# Reshaping a nanobody's interface with a BrnT toxin

The starting design was a 112-residue nanobody modelled against a BrnT family toxin from Phenylobacterium sp. The effects described here come from structure prediction, and real binding may behave differently.

Toxin sequence: MSEQETSYFEWDEGKAELNLRKHGISFDDAAYALLGLALTQESSGYEETRFTSICIAEGRLIVVVWTPRDGAIRIISARAARTNERKQYDQAIGRSASARHIGLAKGRPTIG

Starting nanobody: EVQLVESGGGLVQAGGSLRLSCVASGITIGNHEIAWYRQPPGNERDWVATIIQDVKIYADSVKGRFTVSRDNAKNTLYLQMNSLEPEDTATYYCWDGNTAIWGQGTLVTVSS

The predicted pose of the binder on its target:
């Protein structure tokens, strides 16, 4: 359990359960992934703004759909990254990996 | 062309305060995920704080002492650092999560 992480993240527990069954990705792991280096873009223009983040969970690339709500991050879905999304992430963030000067972010909160 | 330029670093005594600035060009920071990271001497970059829209999240080590904010008219992100400790000594970087661009960094040294 992480008191600090729950204050930043929220989700529907039913959707979290369905997402875990369908995609094998818990919303706890998705929340942790969102705090690392992420490639984030605003999604379609609905009334409620949505963001799509390509990020790393447990050593693999995932895509998390989320929306800002009342000072918190509401997680809507999380799935494995597709080939083009993986390539996009590697090109954008992995560009510096060959230089090995700037590593991945450290200090991600523990989500218990 | 996207650029992030950090400034405001320097030498400060423990218990003191400092305000860092990150001036952006080529993007409108109000709709991007922008974060502060820091790299202590000889270590990897650690996440410090993130702002996207009105959501602000902080690493546990800086909560209650650091505040992130932005001024959209100046296209500038700020990090207000209060109650500084020697462990806060690091080069502080801006990160734009939409373009995967880092700033060049600004050095903060906190002396005993």
């Amino acid at each position: 359990m992480s008191e600090q992480e729950t204050s930043y993240f929220e989700w529907d527990e039913g959707k979290a359960e369905l997402n875990l069954r369908k995609h094998g990705i818990s919303f706890d792991d998705a929340a942790y992934a969102l705090l690392g280096l992420a490639l984030t873009q605003e999604s379609s223009g609905y009334e409620e703004t949505r963001f799509t983040s390509i990020c790393i969970a447990e050593g693999r690339l995932i895509v998390v759909v989320w929306t800002p709500r009342d000072g918190a991050i509401r997680i809507i879905s999380a799935r494995a990254a597709r080939t083009n999304e993986r390539k996009q992430y590697d090109q954008a963030i992995g560009r510096s990996a060959s230089a090995r000067h700037i590593g991945l972010a450290k200090g991600r909160p523990t989500i218990g | 062309e996207v650029q992030l330029v950090e400034s405001g670093g320097g030498l400060v005594q423990a218990g003191g305060s400092l305000r860092l600035s990150c001036v952006a060009s080529g993007i409108t920071i109000g709709n991007h995920e922008i974060a502060w990271y820091r790299q202590p001497p000889g270590n990897e970059r650690d996440w410090v704080a993130t702002i996207i829209q009105d959501v602000k999240i902080y690493a546990d080590s800086v909560k209650g002492r650091f505040t992130v904010s932005r001024d959209n008219a100046k296209n500038t992100l700020y990090l207000q650092m209060n109650s500084l400790e020697p462990e806060d000594t690091a080069t502080y970087y801006c990160w734009d999560g939409n373009t995967a661009i880092w700033g060049q960094g600004t050095l903060v040294t906190v002396s005993s």

Residues are numbered sequentially along each chain, not by an antibody scheme.

The nanobody's CDR2 loop lay across a largely hydrophobic patch. Ile52 met the toxin's Phe51 and Trp66, with Gln53, Val55 and Ile57 extending the contact. Gly97 in CDR3 made a backbone-to-backbone hydrogen bond with the toxin's strand at Thr40, which also bonded to Glu33 in CDR1. The nanobody's Tyr37, Trp95 and Trp102 gathered around the toxin's Leu37.

Each variant was compared with the baseline, the best design up to that point.

## CDR2 and the hydrophobic patch

Ile52Tyr made binding much less likely, by the model. Isoleucine had rested against the toxin's Phe51 and Trp66, whereas the tyrosine variant could not be placed reliably. A rigid ring may be too bulky there.

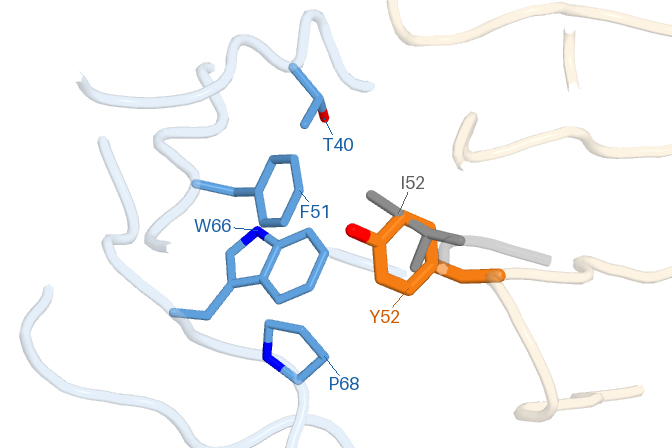
Ile52Tyr near the toxin's Phe51 and Trp66, with the old side chain gray, the new one orange and toxin residues blue. The close-ups each come from a single predicted structure, whose polar contacts are dashed; the text goes by what most predictions agree on, which may be fewer bonds.

With Ile57Asp, predicted binding became far less likely. Ile57 had touched the toxin's Tyr8 and Leu35, and no dependable arrangement emerged without it. Putting a charge against those greasy side chains was probably costly.

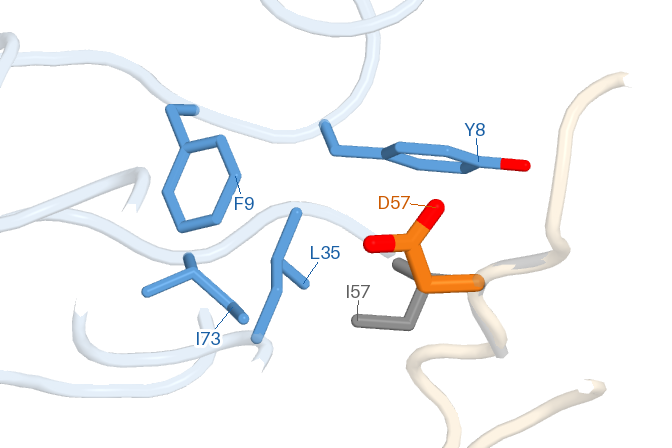
Ile57Asp laid onto the baseline pose, near the toxin's Tyr8 and Leu35.

Ile52Tyr + Gly97Asp + Ala100Asp was much less likely to bind in the model, and its placement was uncertain. It put acids at the strand contact and where Ala100 had met the toxin's Ala92, but the tyrosine alone could explain the loss.

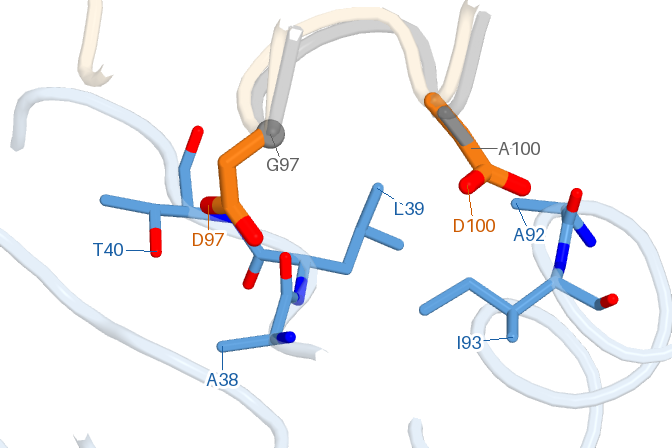
Gly97Asp and Ala100Asp laid onto the baseline pose, near the toxin's Thr40 and Ala92.

## CDR1 and its neighbors

Asn31Thr lowered the predicted likelihood of binding. Asparagine had grazed the toxin's Glu42 and Phe51, while the shorter threonine grazed only Phe51. Losing a polar reach toward Glu42 may have mattered, even though the nanobody's Glu44 gained a hydrogen bond to the toxin's backbone.

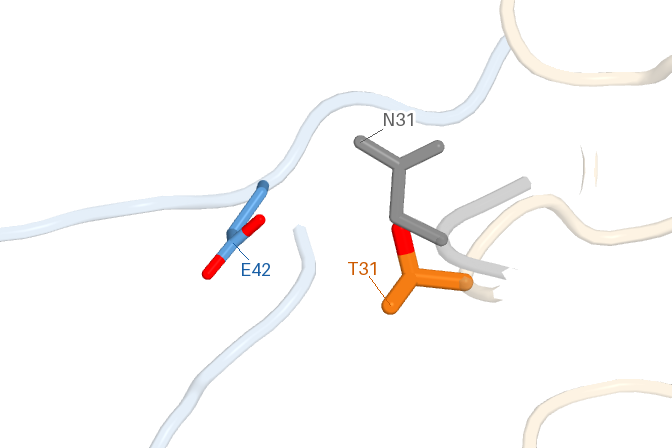
Asn31Thr beside the toxin's Glu42.

Thr28Asn + Glu33Ala + Ile57Phe was also less likely to bind, by the model. Position 28 stayed clear of the toxin, and alanine gave up the hydrogen bond to its Thr40. Phe57 traded the toxin's Tyr8 for Ser7, Phe9 and Ile73 while keeping Leu35. The nanobody shifted, gaining a salt bridge from Asp46 to the toxin's Lys106 but losing Tyr58's backbone bond to the toxin's Tyr8.

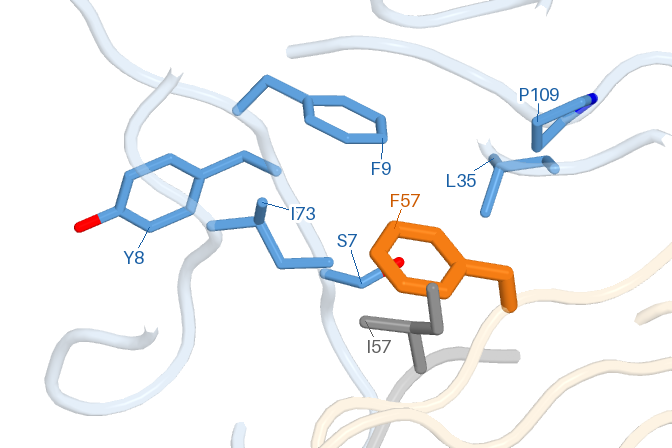
Ile57Phe among the toxin's Ser7, Phe9, Leu35 and Ile73.

## CDR2 and the strand edge

The model rated Ile52Thr far less likely to bind and found no settled complex. Threonine is branched like isoleucine but smaller and polar, so it probably covered the toxin's Phe51 and Trp66 poorly.

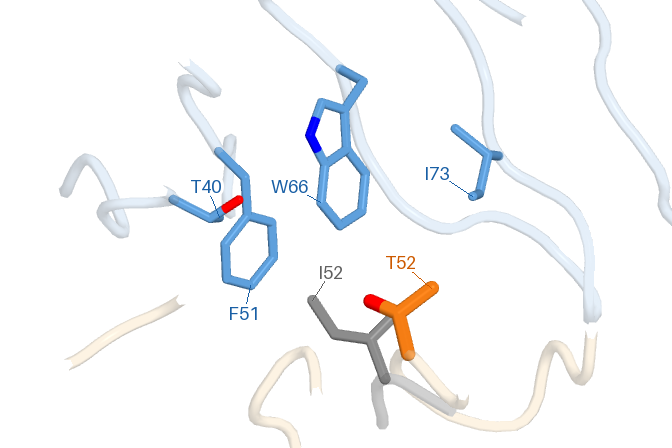
Ile52Thr near the toxin's Phe51 and Trp66.

For Lys56Met + Ile57Ser + Gly97Met, the predicted chance of binding fell steeply, leaving no trustworthy geometry. Lys56 had only brushed the toxin's Tyr8. Serine's loss of hydrophobic bulk and methionine's size at the strand edge were both plausible causes.

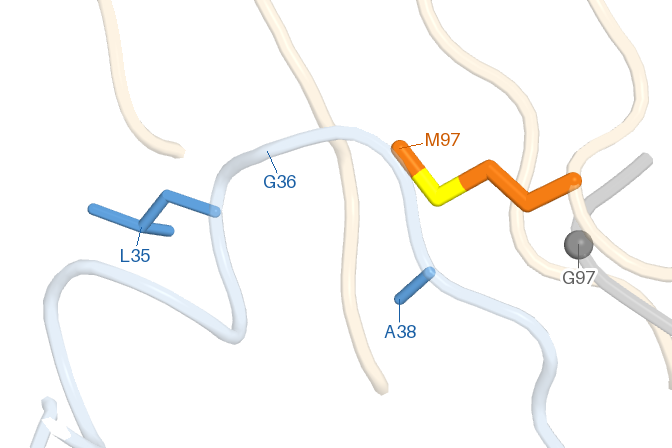
Gly97Met with the toxin's Leu35, Gly36 and Ala38.

Ile52Phe + Lys56Thr + Thr99Arg came out much less likely to bind, and the model could not position it firmly. Positions 56 and 99 had contributed little contact, which made the ring at 52 the main suspect.

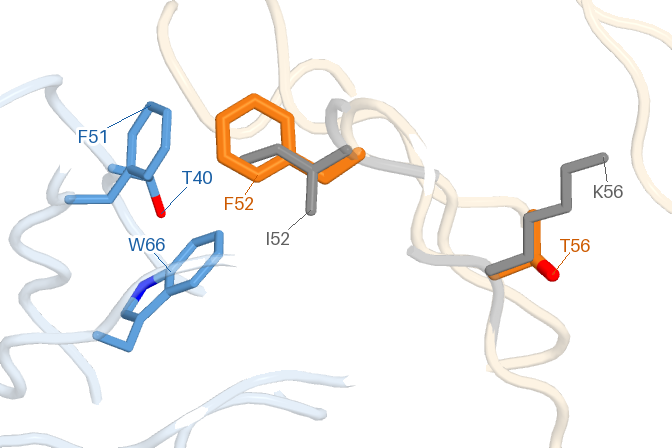
Ile52Phe and Lys56Thr, with the toxin's Thr40, Phe51 and Trp66.

Glu33Asp + Ile52Thr + Gly97Asp sharply reduced the modelled chance of binding, and its placement was unreliable. Both partners of the toxin's Thr40 had changed, but Thr52 had already been damaging alone.

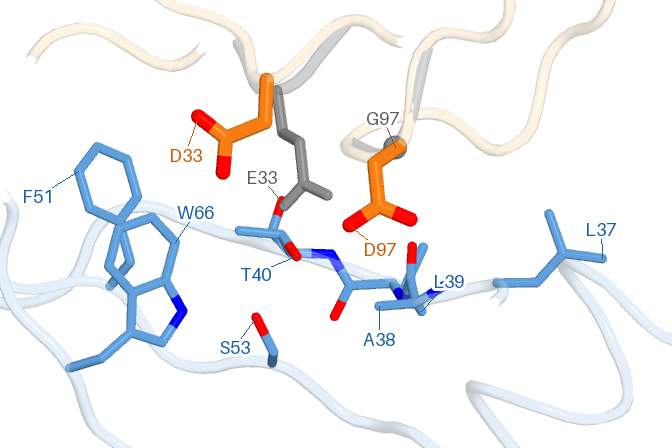
Gly97Asp and Glu33Asp laid onto the baseline pose, around the toxin's Thr40.

Asp54Tyr + Lys56Gly + Gly97Asp was far less likely to bind, by the model, with no clear binding mode. Asp54 had only skimmed the toxin's Pro68 and Gly71. Glycine may have loosened CDR2, or Asp97 may have disturbed the strand pairing.

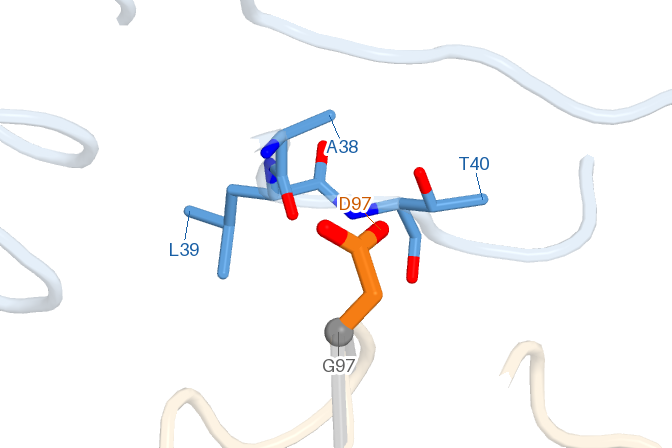
Gly97Asp laid onto the baseline pose, near the toxin's Ala38, Leu39 and Thr40.

Ile52Phe by itself made predicted binding much less likely. As with tyrosine, the fit against the toxin's Phe51 and Trp66 gave way to an uncertain complex. This suggested that the ring was the obstacle, with or without a hydroxyl.

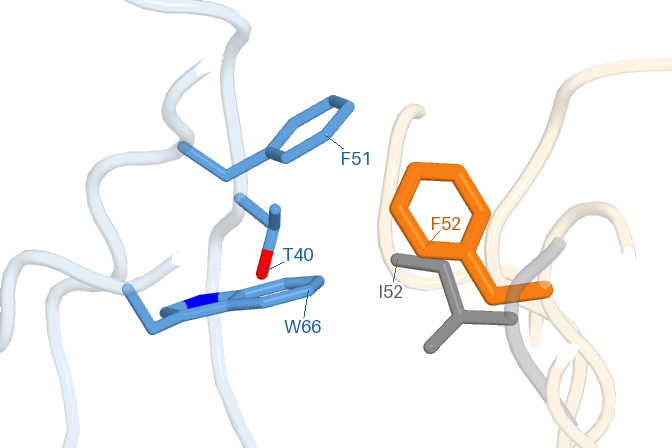
Ile52Phe near the toxin's Phe51 and Trp66.

## CDR3 and the neighboring loops

Asn98Arg was more likely to bind, by the model, and became the baseline. Asparagine had made only glancing contact with the toxin's Leu39, Thr40 and Gln41. Arginine lay against Gln41, so its longer reach probably helped. The nanobody's Asp60 also came against the toxin's Glu5.

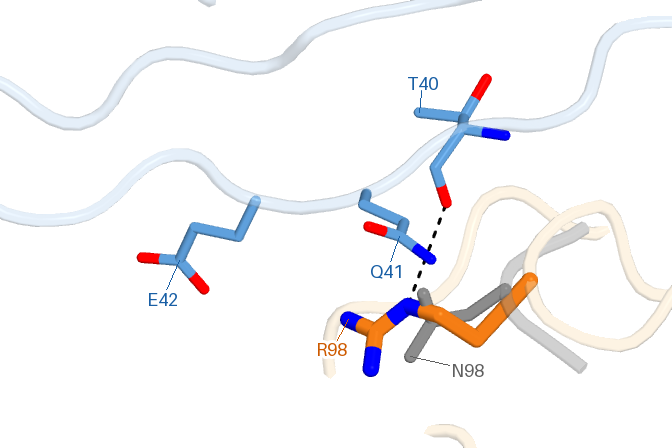
Asn98Arg beside the toxin's Thr40, Gln41 and Glu42.

With Ile52Phe + Lys56Thr + Ile57Phe, binding was far less likely in the model, and no convincing complex formed. Rings replaced the isoleucines facing the toxin's Trp66 and Tyr8, and the one at 52 was already a liability.

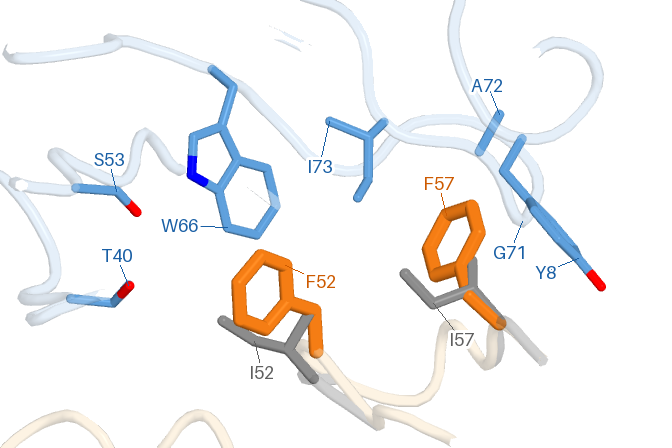
Ile57Phe and Ile52Phe laid onto the baseline pose, near the toxin's Tyr8, Trp66 and Ile73.

Glu33Asp + Gly97Asn + Arg98Asn made modelled binding less likely. The shorter Asp33 lost its bond to the toxin's Thr40 and met Trp66 instead. Asn97 kept the strand pairing and touched the toxin's Ala38, while Asn98 exchanged the Gln41 contact for a bond to Thr40's backbone. The nanobody's Asn31 also lost a bond to the toxin's Glu42. The new contacts apparently did not repay these losses.

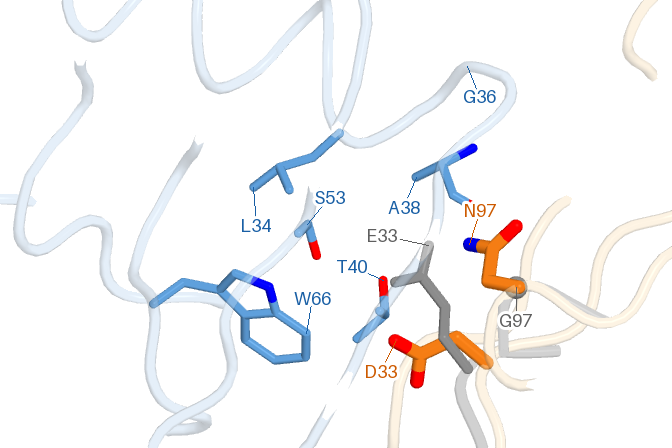
Gly97Asn and Glu33Asp near the toxin's Ala38, Thr40 and Trp66.

The model judged Asn31Phe + Ile57Tyr + Gly97Leu much less likely to bind and could not place it securely. Phenylalanine could not supply Asn31's bond to the toxin's Glu42, and the other swaps added bulk near its Tyr8 and Thr40. Any of them could have contributed.

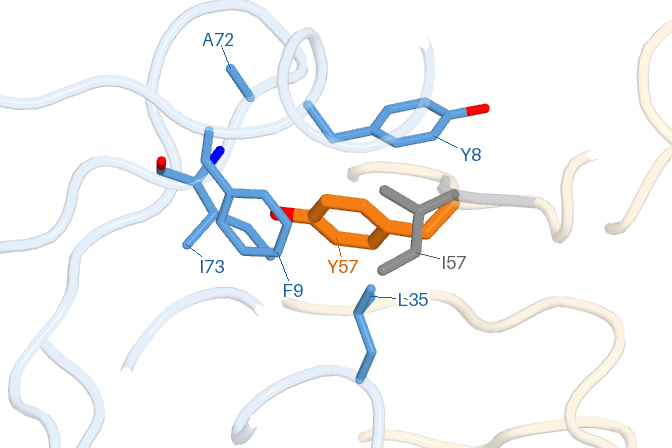
Ile57Tyr laid onto the baseline pose, near the toxin's Tyr8, Phe9 and Leu35.

Ile57Leu + Tyr58Val + Gly97Val was likewise far less likely to bind, with an unresolved predicted pose. The swaps reshaped the contact with the toxin's Tyr8 and put a branched side chain beside its Thr40. Crowding at that strand edge was possible, though not isolated.

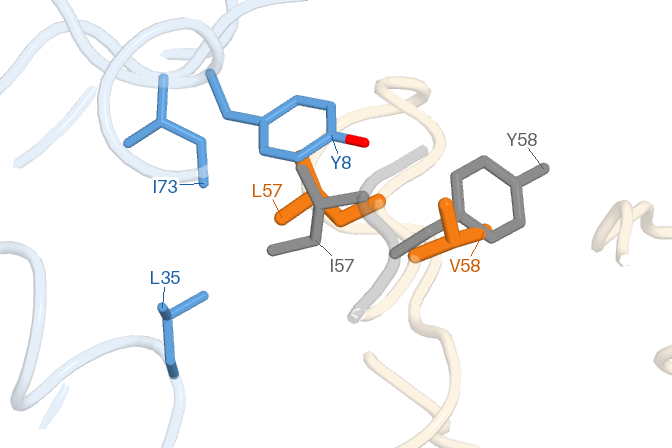
Ile57Leu and Tyr58Val laid onto the baseline pose, near the toxin's Tyr8 and Leu35.

Trp95Tyr + Gly97Ala + Arg98Phe raised the predicted likelihood of binding, and all were carried forward. Tyr95 gave up the toxin's Ile93, kept Leu37 and added a hydrogen bond to Ala38's backbone. The small Ala97 preserved the strand pairing. Phe98 settled on the toxin's Thr40 and Phe51, where arginine had met Gln41, and the nanobody's Ile52 moved from Phe51 to Ile73. The added bond and the aromatic contact may both have helped.

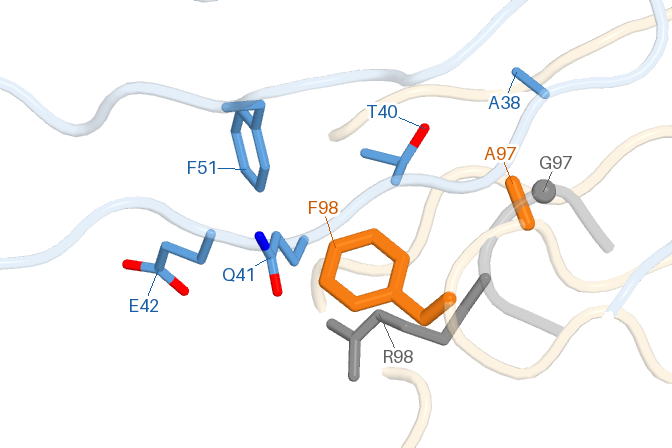
Arg98Phe and Gly97Ala near the toxin's Ala38, Thr40 and Phe51.

## The patch around the toxin's Trp66

Ile52Met + Gln53Ile + Tyr58Leu was more likely to bind, by the model, and became the baseline. Met52 kept the toxin's Trp66 and Ile73 and also reached Leu34, perhaps because a flexible chain fitted where rings had not. Ile53 added the toxin's Trp66 to glutamine's contacts with Phe51 and Pro68. Position 58 went from faint contact to none that persisted. Fuller hydrophobic coverage was a plausible explanation, though no swap could be credited alone.

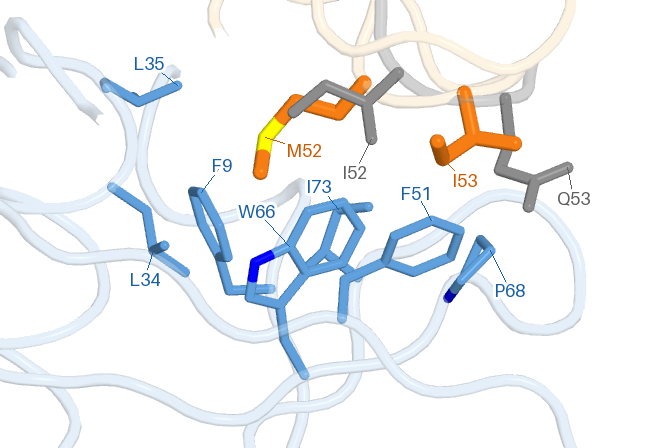
Ile52Met and Gln53Ile among the toxin's Leu34, Phe51, Trp66 and Pro68.

Met52Arg + Ala59Ser + Tyr95Trp made predicted binding much less likely. Arg52 kept methionine's contacts and bonded to the backbone of the toxin's Leu34, but probably paid for bringing a charge into hydrophobic surroundings. Ser59 only brushed the toxin's Glu5. Trp95 regained the toxin's Ile93 but lost the bond to Ala38, and the nanobody's Tyr37 lost one to the toxin's Gly36.

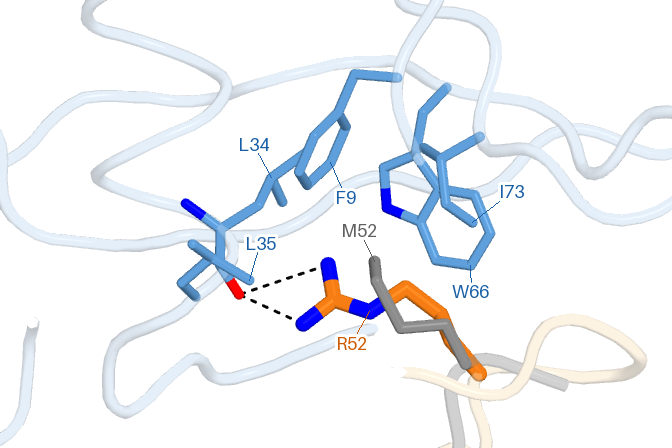
Met52Arg among the toxin's Leu34, Trp66 and Ile73.

## The whole interface

The best design differed from the start by Ile52Met + Gln53Ile + Tyr58Leu + Trp95Tyr + Gly97Ala + Asn98Phe. By the model, it was far more likely to bind than the starting nanobody, and its interface was predicted with confidence.

Its sequence: EVQLVESGGGLVQAGGSLRLSCVASGITIGNHEIAWYRQPPGNERDWVATIMIDVKILADSVKGRFTVSRDNAKNTLYLQMNSLEPEDTATYYCYDAFTAIWGQGTLVTVSS

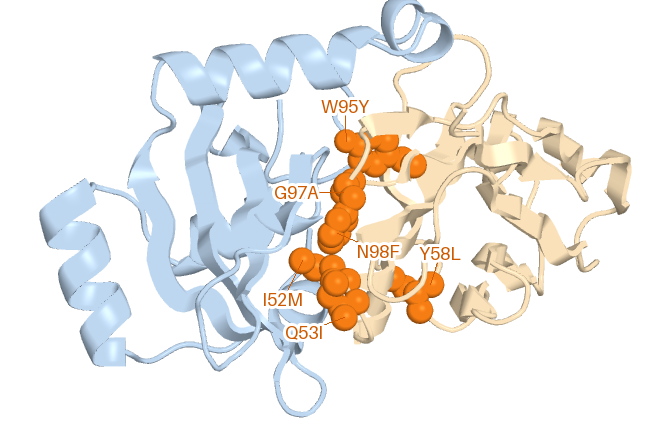
The final complex, with the toxin pale blue, the nanobody pale orange and the changed side chains as orange spheres.

The predictions favored nonaromatic, hydrophobic side chains across CDR2: methionine or isoleucine at 52 against the toxin's Trp66, isoleucine at 53 against its Phe51 and Pro68, valine at 55 against its Ile73, and isoleucine at 57 against its Tyr8 and Leu35.

Along the toxin's strand, they favored Glu33 bonding to Thr40, glycine or alanine at 97 for backbone pairing, and a large side chain at 98, with phenylalanine in the best design. The toxin's Leu37 region suited a ring of aromatic residues, with the nanobody's Tyr37 and Tyr95 also bonding to exposed backbone.

The clearest things to avoid were rings or threonine at 52, aspartate at 57 and, less severely, threonine at 31. Arginine at 52 and anything larger than alanine at 97 also looked unfavorable, though they appeared only alongside other swaps.